The target is an LSM domain-containing protein from Streptosporangiaceae, possibly a single domain of it: MADVDVWMYELSSVEGKQQRVTVHLHGGQSLKGAVVQLDRTRNTVVLDEYAHGSASTRHASPVHTILLTAIQAVTIHQEE

The starting binder is an antibody Fv: VH: EVQLVQSGAEVKKPGASVKVSCKASGYRFTLYTRYWVRQAPGQGLEWIGEIFALLDDTNFNEKFKSRATLTVDTSTSTAYLELSSLRSEDTAVYYCARGSGMAYWGQGTLVTVSS VL: DIQMTQSPSSLSASVGDRVTITCKASQNITFFLAWFQQKPGKAPKGLIRSADILESGVPSRFSGSGSGTDFTLTISSLQPEDFATYYCQQSDSLPLTFGQGTKVEIK

Folding the sequences together gives this model.
């Protein structure tokens, strides 16, 4: 099981940026988006699936609140 | 562009209340924690508390918990700090800041408490 | 509550100098440490998150290091715009707490 602190550190480098990640959950599901906010108190991360767009698309964009303890792996995609 | 615009300076008497607003633009308001921090003249920074509208969650510094109220109005993208039972030592600049490690700050609101 | 103690409280330096500011936590906070810069009459500005990660748009002359209880902010070659007060802040546990600040002044 990955240490929650490892995910906090790795994701903090892209927090609040437009860089995209894929979060691989236990059980095989994957969630994609930009890292919106890490929450140390709750040990969660919020992903915004279409965050590379703009504020004008935010109402349509799915967001995911993920417990860091549910994360099996993280892919941080290269910027173009 | 991310902006946090706070209400104007206030002068209050001891025992009164003050309500400071923090209007957000340029981002999805509910997705980020709003922090409130104050700074007395010539002093350092003191965390008052935080509100996270997405999860309907608030946390307070125990020092302020009995006197502070944090609310949001999502229709106007505005957060509020209300501080009651004011004393002279509450004289400070009150800041709001947005999550992602308090990366974005409002311009500050001076609250002066004097008799 | 976790106390954050900065050293020194103030320092005088010249443009081009290497400046080092330290921050000590009263208990282990791993890497949950941020640095902020504040100029007179202005709101603080984030410099570093997670002990050593530069915020966007922050010049590369700023760097952070440390983990556990002892942390350092370094300015490799001080510029005129760097004269300010610097604060460390822990985010490991509530209440969030700041160091008392370090004022960097013109020599």
């Amino acid at each position: 099981m990955a240490d929650v602190d490892v995910w906090m550190y790795e994701l903090s480098s892209v927090e609040g940026k437009q860089q995209r990640v894929t979060v691989h959950l236990h059980g095989g599901q994957s969630l994609k988006g930009a890292v919106v906010q890490l929450d140390r108190t709750r040990n969660t991360v919020v992903l915004d699936e279409y965050a590379h767009g703009s504020a004008s698309t935010r109402h349509a964009s799915p967001v995911h609140t993920i417990l860091l303890t549910a994360i099996q792996a993280v892919t941080i995609h290269q910027e173009e | 562009e991310v902006q946090l615009v706070q209400s104007g300076a206030e002068v209050k008497k001891p025992g009164a209340s003050v309500k400071v607003s923090c209007k957000a633009s340029g981002y999805r308001f509910t997705l980020y924690t709003r922090y409130w921090v104050r700074q007395a003249p010539g002093q350092g920074l003191e965390w008052i508390g935080e509100i996270f509208a997405l999860l309907d969650d608030t946390n307070f510094n125990e020092k302020f918990k009995s006197r502070a109220t944090l609310t949001v109005d999502t229709s106007t993208s505005t957060a509020y700090l209300e501080l009651s039972s004011l004393r002279s030592e509450d004289t400070a600049v009150y800041y709001c800041a947005r999550g992602s490690g308090m990366a974005y700050w409002g311009q500050g609101t001076l609250v002066t408490v004097s008799s | 509550d976790i106390q954050m103690t900065q050293s020194p409280s103030s320092l005088s330096a010249s443009v081009g100098d290497r400046v080092t500011i330290t921050c000590k936590a009263s208990q282990n906070i791993t890497f949950f440490l941020a640095w902020f810069q504040q100029k007179p009459g202005k709101a603080p500005k984030g410099l570093i998150r997670s002990a050593d990660i530069l915020e966007s748009g922050v010049p590369s002359r700023f760097s952070g290091s440390g983990s556990g209880t002892d942390f350092t902010l370094t300015i490799s070659s001080l510029q005129p715009e760097d004269f300010a007060t610097y604060y460390c802040q822990q985010s490991d546990s509530l209440p969030l707490t700041f160091g008392q600040g370090t004022k960097v002044e013109i020599k």

Binder residues carry the prefix HC (heavy chain) or LC (light chain), and unprefixed residues belong to the target. Numbering is sequential along each chain and follows no antibody scheme. All structures and binding outcomes are computed, not measured.

The site spans a helix and neighbouring strands and loops. The light chain faces the helix at Asp5, Met8, Tyr9, Ser12 and Ser13, and reaches the loop residues Glu15 and Arg40. The heavy chain covers the strand residues Val36, Gln37, Val46 and Asp48, with Arg42 and Arg58 nearby. Each mutant is made from, and compared with, the best design so far, called the parent.

## Mutant 1: HC 101 and LC 92

With histidine in place of HC Gly101 and glutamate in place of LC Asp92, predicted affinity is about level with the parent's. The glycine, in CDR-H3, has no steady target contact, whereas the histidine hydrogen bonds to Ser12 and Glu15. In CDR-L3, the longer glutamate preserves the aspartate's salt bridge to Arg40.

The new hydrogen bonds bring no evident net gain, perhaps because they replace bonds that these polar groups would otherwise make with water. Neither mutation is kept.

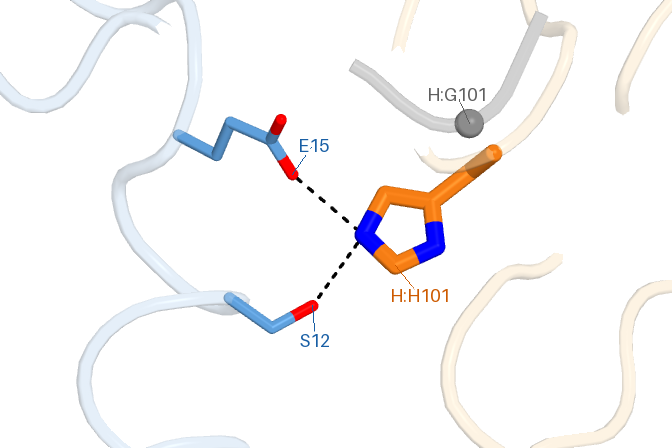
Histidine in place of HC Gly101 near Ser12 and Glu15, with the old side chain gray, the new one orange and target residues blue. These views use one predicted model apiece and draw its polar contacts as dashes; a bond that most other predictions lack is treated as absent in the text.

## Mutant 2: HC 54 and LC 32

Phenylalanine in place of HC Leu54, together with leucine in place of LC Phe32, makes predicted affinity fall sharply. In the parent, HC Leu54 in CDR-H2 rests against Val46, and LC Phe32 in CDR-L1 lies against Met8 and Arg40.

The mutant cannot be placed reliably on the target, so its contacts are unknown. A ring may crowd Val46, or leucine may cover Met8 and Arg40 too poorly, but the pair does not separate these possibilities. The parent stays.

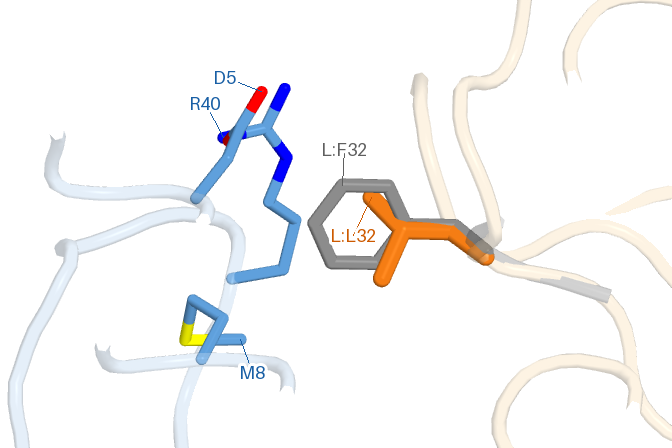
Leucine in place of LC Phe32, laid onto the parent's pose, with Asp5, Met8 and Arg40.

## Mutant 3: HC 59 and LC 49

This mutant has tryptophan in place of HC Asn59 and threonine in place of LC Arg49, and its predicted affinity falls far below the parent's. HC Asn59 in CDR-H2 only grazes Thr41. LC Arg49, although a framework residue, hydrogen bonds to the backbone of Ser12 and Glu15 and forms a salt bridge with Glu15.

No dependable binding mode emerges. Threonine has neither the reach nor the charge of arginine, a plausible cause, though the bulky tryptophan could also contribute. Both mutations are dropped.

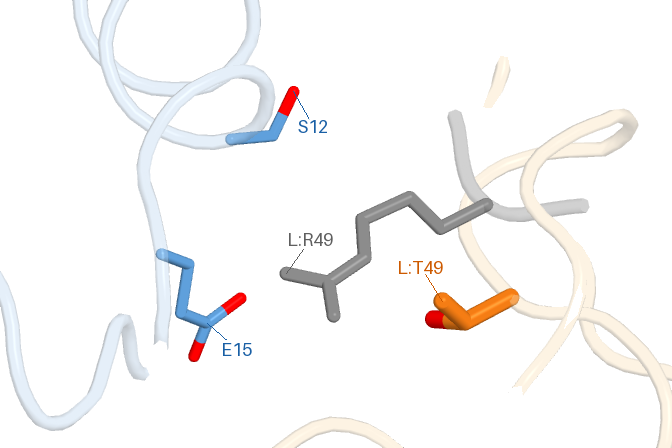
Threonine in place of LC Arg49, with Ser12 and Glu15.

## Mutant 4: LC 32

Predicted affinity rises with tyrosine in place of LC Phe32. The ring keeps its contacts with Met8 and Arg40, and the residue now also lies against Asp5 and hydrogen bonds to it.

The only chemical difference is a hydroxyl group. It appears to suit a spot where the nonpolar surface of Met8 borders a carboxylate, adding a polar bond at no cost in packing. This mutant becomes the parent.

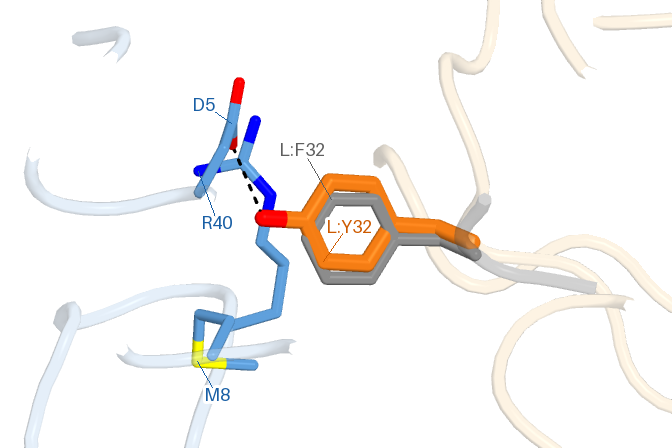
Tyrosine in place of LC Phe32, with Asp5, Met8 and Arg40.

## Mutant 5: LC 32

With lysine in place of LC Tyr32, predicted affinity falls steeply. Lysine forms a salt bridge with Asp5 but gives up the ring's packing against Asp5, Met8 and Arg40. The salt bridge between LC Asp92 and Arg40 also disappears.

Matching the charge of Asp5 seems a poor exchange for the ring, and a positive side chain may also unsettle the adjacent Arg40. The tyrosine is retained.

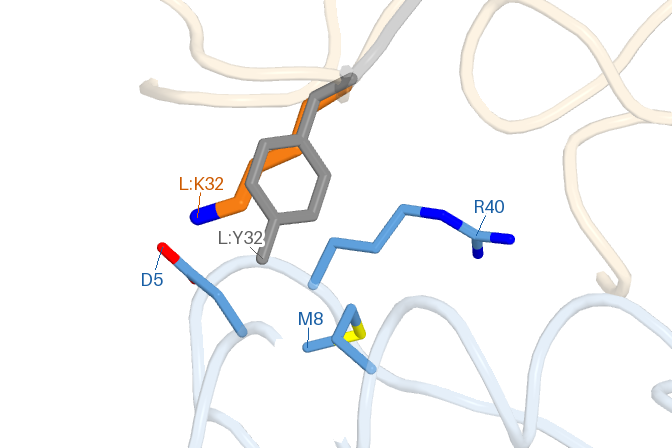
Lysine in place of LC Tyr32, with Asp5, Met8 and Arg40.

## Mutant 6: HC 31 and LC 53

Tyrosine in place of HC Leu31 and valine in place of LC Ile53 together produce a large fall in predicted affinity. In the parent, HC Leu31 in CDR-H1 sits on Val36 and Val63, while LC Ile53 in CDR-L2 meets Tyr9, Ser12 and Ser13 along the helix.

The mutant's position on the target is too uncertain to interpret. Tyrosine may be too large for the valine patch, or the shorter valine may cover less of the helix. The parent is unchanged.

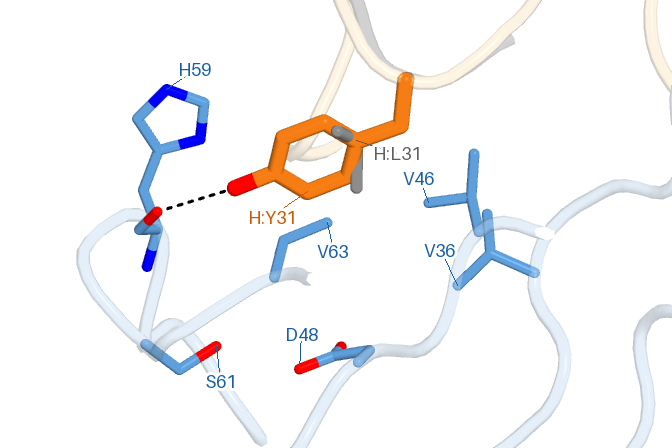
Tyrosine in place of HC Leu31, with nearby target residues including Val36, Val46, Asp48 and Val63.

## Mutant 7: HC 32 and LC 30

With leucine in place of HC Tyr32 and isoleucine in place of LC Thr30, predicted affinity rises. The tyrosine, in CDR-H1, packs against Val36 alone, while the leucine also reaches Gln37 and Val46. LC 30 stays at the margin of the interface, brushing Asp5 before and both Asp5 and Arg40 after.

Elsewhere, HC Ser100 gains a hydrogen bond from its backbone to Glu15, LC Phe31 meets Met1, and LC Arg49 moves away from the like charge of Lys17. HC Leu31 loses Val63. A branched aliphatic side chain may fit the valine-rich strands better, but neither mutation is tested alone. Both pass into the new parent.

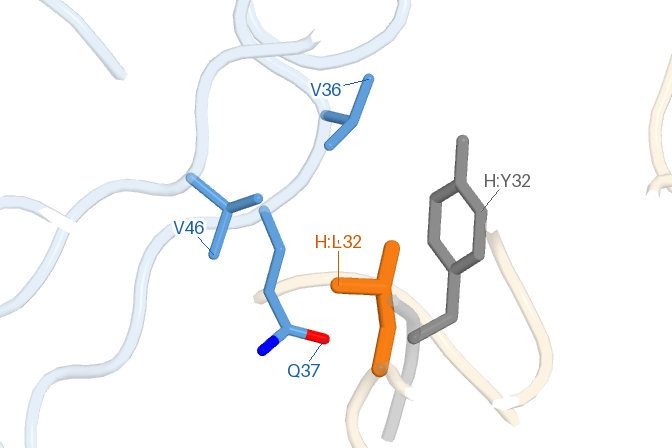
Leucine in place of HC Tyr32, with Val36, Gln37 and Val46.

## Mutant 8: HC 28 and LC 53

Proline in place of HC Arg28, combined with leucine in place of LC Ile53, leaves predicted affinity essentially unchanged. The arginine, in CDR-H1, forms a salt bridge with Asp48 and hydrogen bonds to the backbone of His59 and Ser61. Proline makes only glancing contact with Asp48, and the side chain of HC Thr33 loses its bond to Gln37. LC Leu53 touches the same helix residues as the isoleucine.

The arginine's bonds may be worth less than they appear, unless the leucine offsets their loss. The mutant is not adopted.

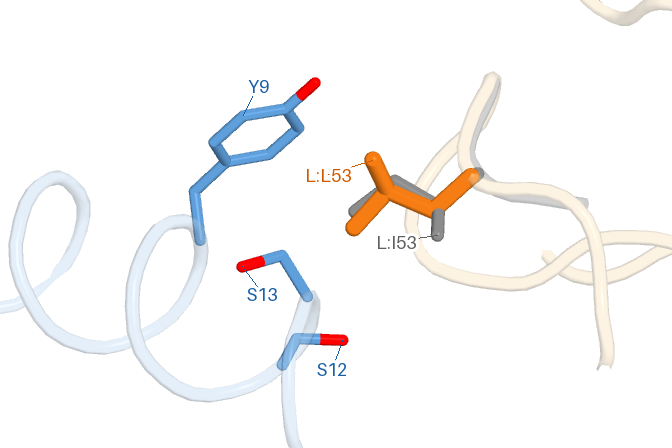
Leucine in place of LC Ile53, with Tyr9, Ser12 and Ser13.

## Mutant 9: HC 57

Glutamine in place of HC Asp57 has little effect on predicted affinity. This CDR-H2 residue loses its salt bridge to Arg42 but still lies against that side chain. HC Phe52 gains contact with Gln37 and HC Leu54 with Val63, while HC Leu32 loses Val46.

A negative charge appears dispensable here, possibly because water competes for Arg42 or because the shifts in packing compensate. The parent keeps its aspartate.

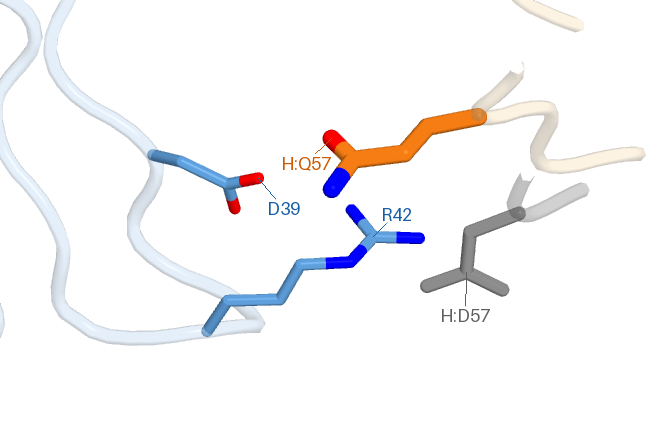
Glutamine in place of HC Asp57, with Asp39 and Arg42.

## Mutant 10: LC 32

Predicted affinity falls markedly with asparagine in place of LC Tyr32. The short amide still touches Arg40 but reaches neither Asp5 nor Met8. LC Arg49 and LC Ser50 lose packing against Ser12 and Tyr9 respectively, and HC Glu50 comes close to the like charge of Asp39.

As with lysine, polarity alone does not replace the ring, which probably helps seat the light chain against the helix. The mutation is discarded.

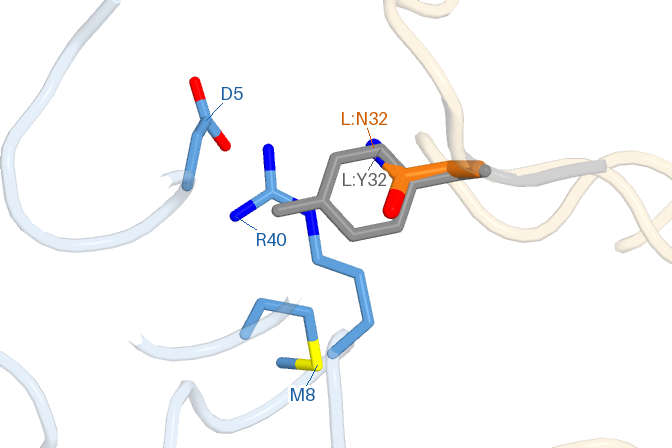
Asparagine in place of LC Tyr32, with Asp5, Met8 and Arg40.

## Mutant 11: HC 29 and HC 101

For methionine in place of HC Phe29 and serine in place of HC Gly101, the outcome is a rise in predicted affinity. The phenylalanine, in CDR-H1, contacts Val36, but the methionine has no steady partner on the target. The serine lightly touches Glu15, where glycine makes no lasting contact.

LC Tyr32 gains a hydrogen bond to Arg40, while HC Leu32 loses Val46 and the side chain of HC Thr33 releases Gln37. These contacts do not readily explain the gain, and an indirect effect on loop shape is possible. Both mutations are carried forward.

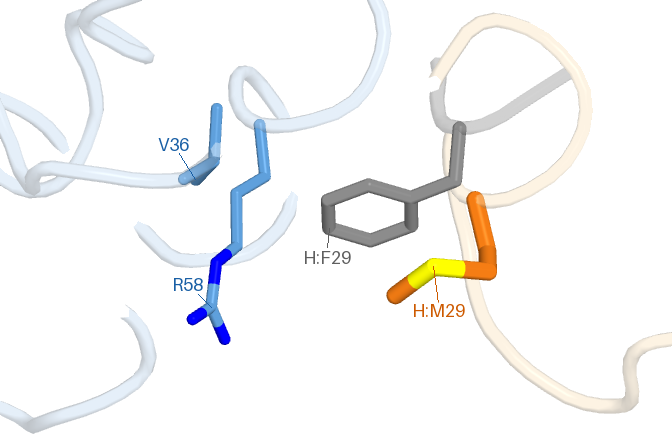
Methionine in place of HC Phe29, with Val36 and Arg58.

## Mutant 12: HC 100

With glycine in place of HC Ser100, predicted affinity falls. The serine, in CDR-H3, hydrogen bonds to Glu15 through both backbone and side chain, and packs against Leu38. Glycine merely skims Glu15, Val36 and Gln37.

HC Glu50 gains a salt bridge with Arg42, but LC Tyr32 loses its bond to Arg40 and LC Arg49 again approaches Lys17. The serine's hydroxyl probably anchors the loop to Glu15, and glycine may also make the loop more flexible. The serine stays.

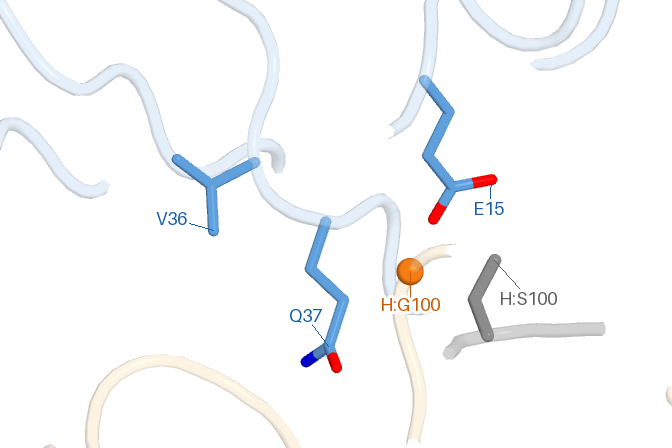
Glycine in place of HC Ser100, with the parent laid onto the mutant's pose and Glu15, Val36 and Gln37 drawn.

## Mutant 13: LC 50 and LC 94

Aspartate in place of both LC Ser50 and LC Leu94 makes predicted affinity fall. Local contacts are preserved: LC 50 in CDR-L2 still meets Tyr9 and hydrogen bonds to Ser12, and LC 94 in CDR-L3 remains at the fringe of Thr41.

LC Arg49 gains contact with Ser12 but loses the backbone of Glu15, LC Phe31 loses Met8, and LC Tyr32 loses its bond to Arg40. Added negative charge may be unwelcome near a helix flanked by Asp5 and Glu15, although either aspartate could be responsible. Neither is kept.

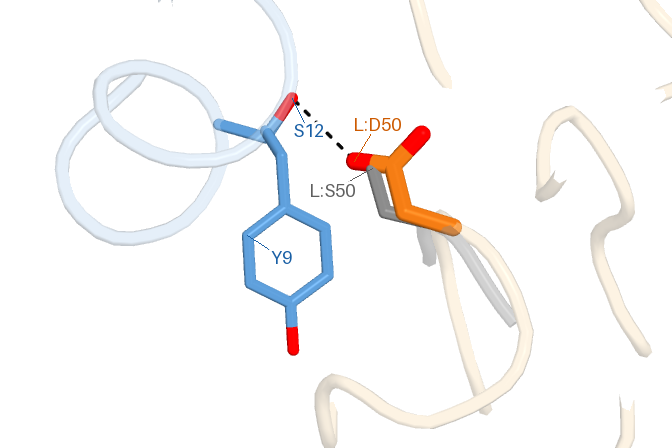
Aspartate in place of LC Ser50, with Tyr9 and Ser12.

## Mutant 14: HC 35 and LC 92

Predicted affinity falls with aspartate in place of HC Tyr35 and methionine in place of LC Asp92. The tyrosine's slight contact with Gln37 vanishes, and the uncharged methionine only brushes Arg40, without a salt bridge. HC Ser100 also shifts, losing its backbone bond to Glu15 and bonding to the backbone of Leu38.

Since glutamate at LC 92 keeps the bridge in a mutant with unchanged predicted affinity, the lost charge is a reasonable suspect. Replacing the HC 35 ring with a carboxylate may matter as well. The parent stands.

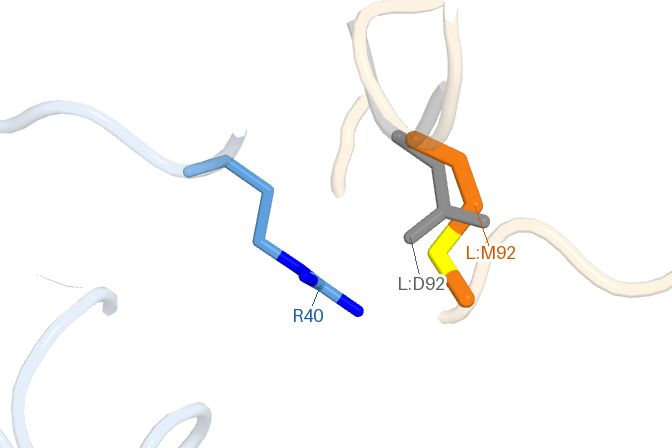
Methionine in place of LC Asp92, with Arg40.

## Mutant 15: HC 27

With isoleucine in place of HC Tyr27, predicted affinity holds roughly steady. The tyrosine, in CDR-H1, lies against Arg58, whereas the isoleucine makes no persistent target contact. This contact at the edge of the site seems to contribute little, and the mutation is not taken up.

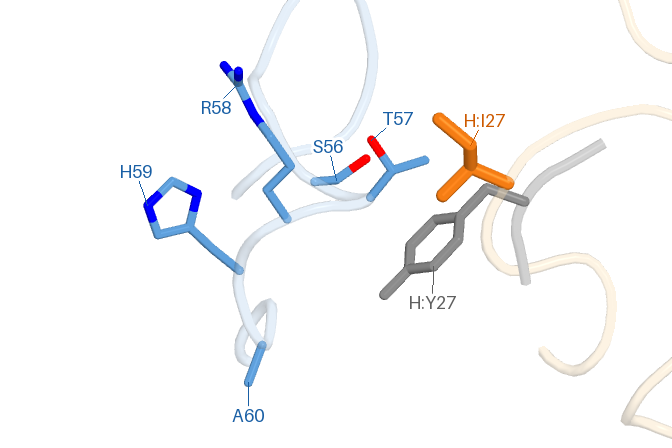
Isoleucine in place of HC Tyr27, with Ser56, Thr57, Arg58, His59 and Ala60.

## The best design and what the target favors

Mutant 11 is the best design overall: VH: EVQLVQSGAEVKKPGASVKVSCKASGYRMTLLTRYWVRQAPGQGLEWIGEIFALLDDTNFNEKFKSRATLTVDTSTSTAYLELSSLRSEDTAVYYCARGSSMAYWGQGTLVTVSS VL: DIQMTQSPSSLSASVGDRVTITCKASQNIIFYLAWFQQKPGKAPKGLIRSADILESGVPSRFSGSGSGTDFTLTISSLQPEDFATYYCQQSDSLPLTFGQGTKVEIK

It carries tyrosine in place of LC Phe32, isoleucine in place of LC Thr30, leucine in place of HC Tyr32, methionine in place of HC Phe29 and serine in place of HC Gly101. Its predicted affinity is far above that of the starting Fv, and its interface is modelled with confidence.

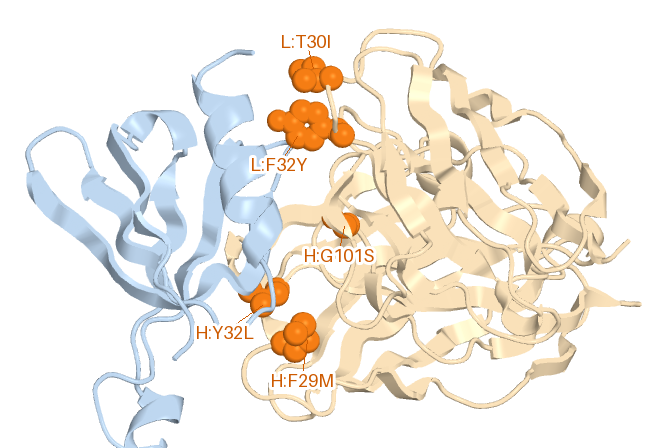
The final complex, with the target pale blue, the binder pale orange and the side chains that differ from the start as orange spheres.

The predictions most clearly favor tyrosine at LC 32, where the ring covers Met8 and the hydroxyl can bond to Asp5 and Arg40, and serine over glycine at HC 100, beside Glu15. Evidence from paired mutations, which is less direct, supports arginine at LC 49 for the backbone of Ser12 and Glu15, and an acidic residue at LC 92 for Arg40. It also points to medium-sized aliphatic side chains at HC 31, HC 32 and HC 54 near the strand valines, and at LC 53 against the helix. HC 27, HC 57 and probably HC 28 are more tolerant.

The predictions disfavor lysine or asparagine at LC 32. With the same caution about pairs, they argue against larger aromatic residues at HC 31, HC 54 and HC 59, and new aspartates at HC 35, LC 50 and LC 94. At this site, an added hydrogen bond or salt bridge appears most useful when the packing around it is preserved.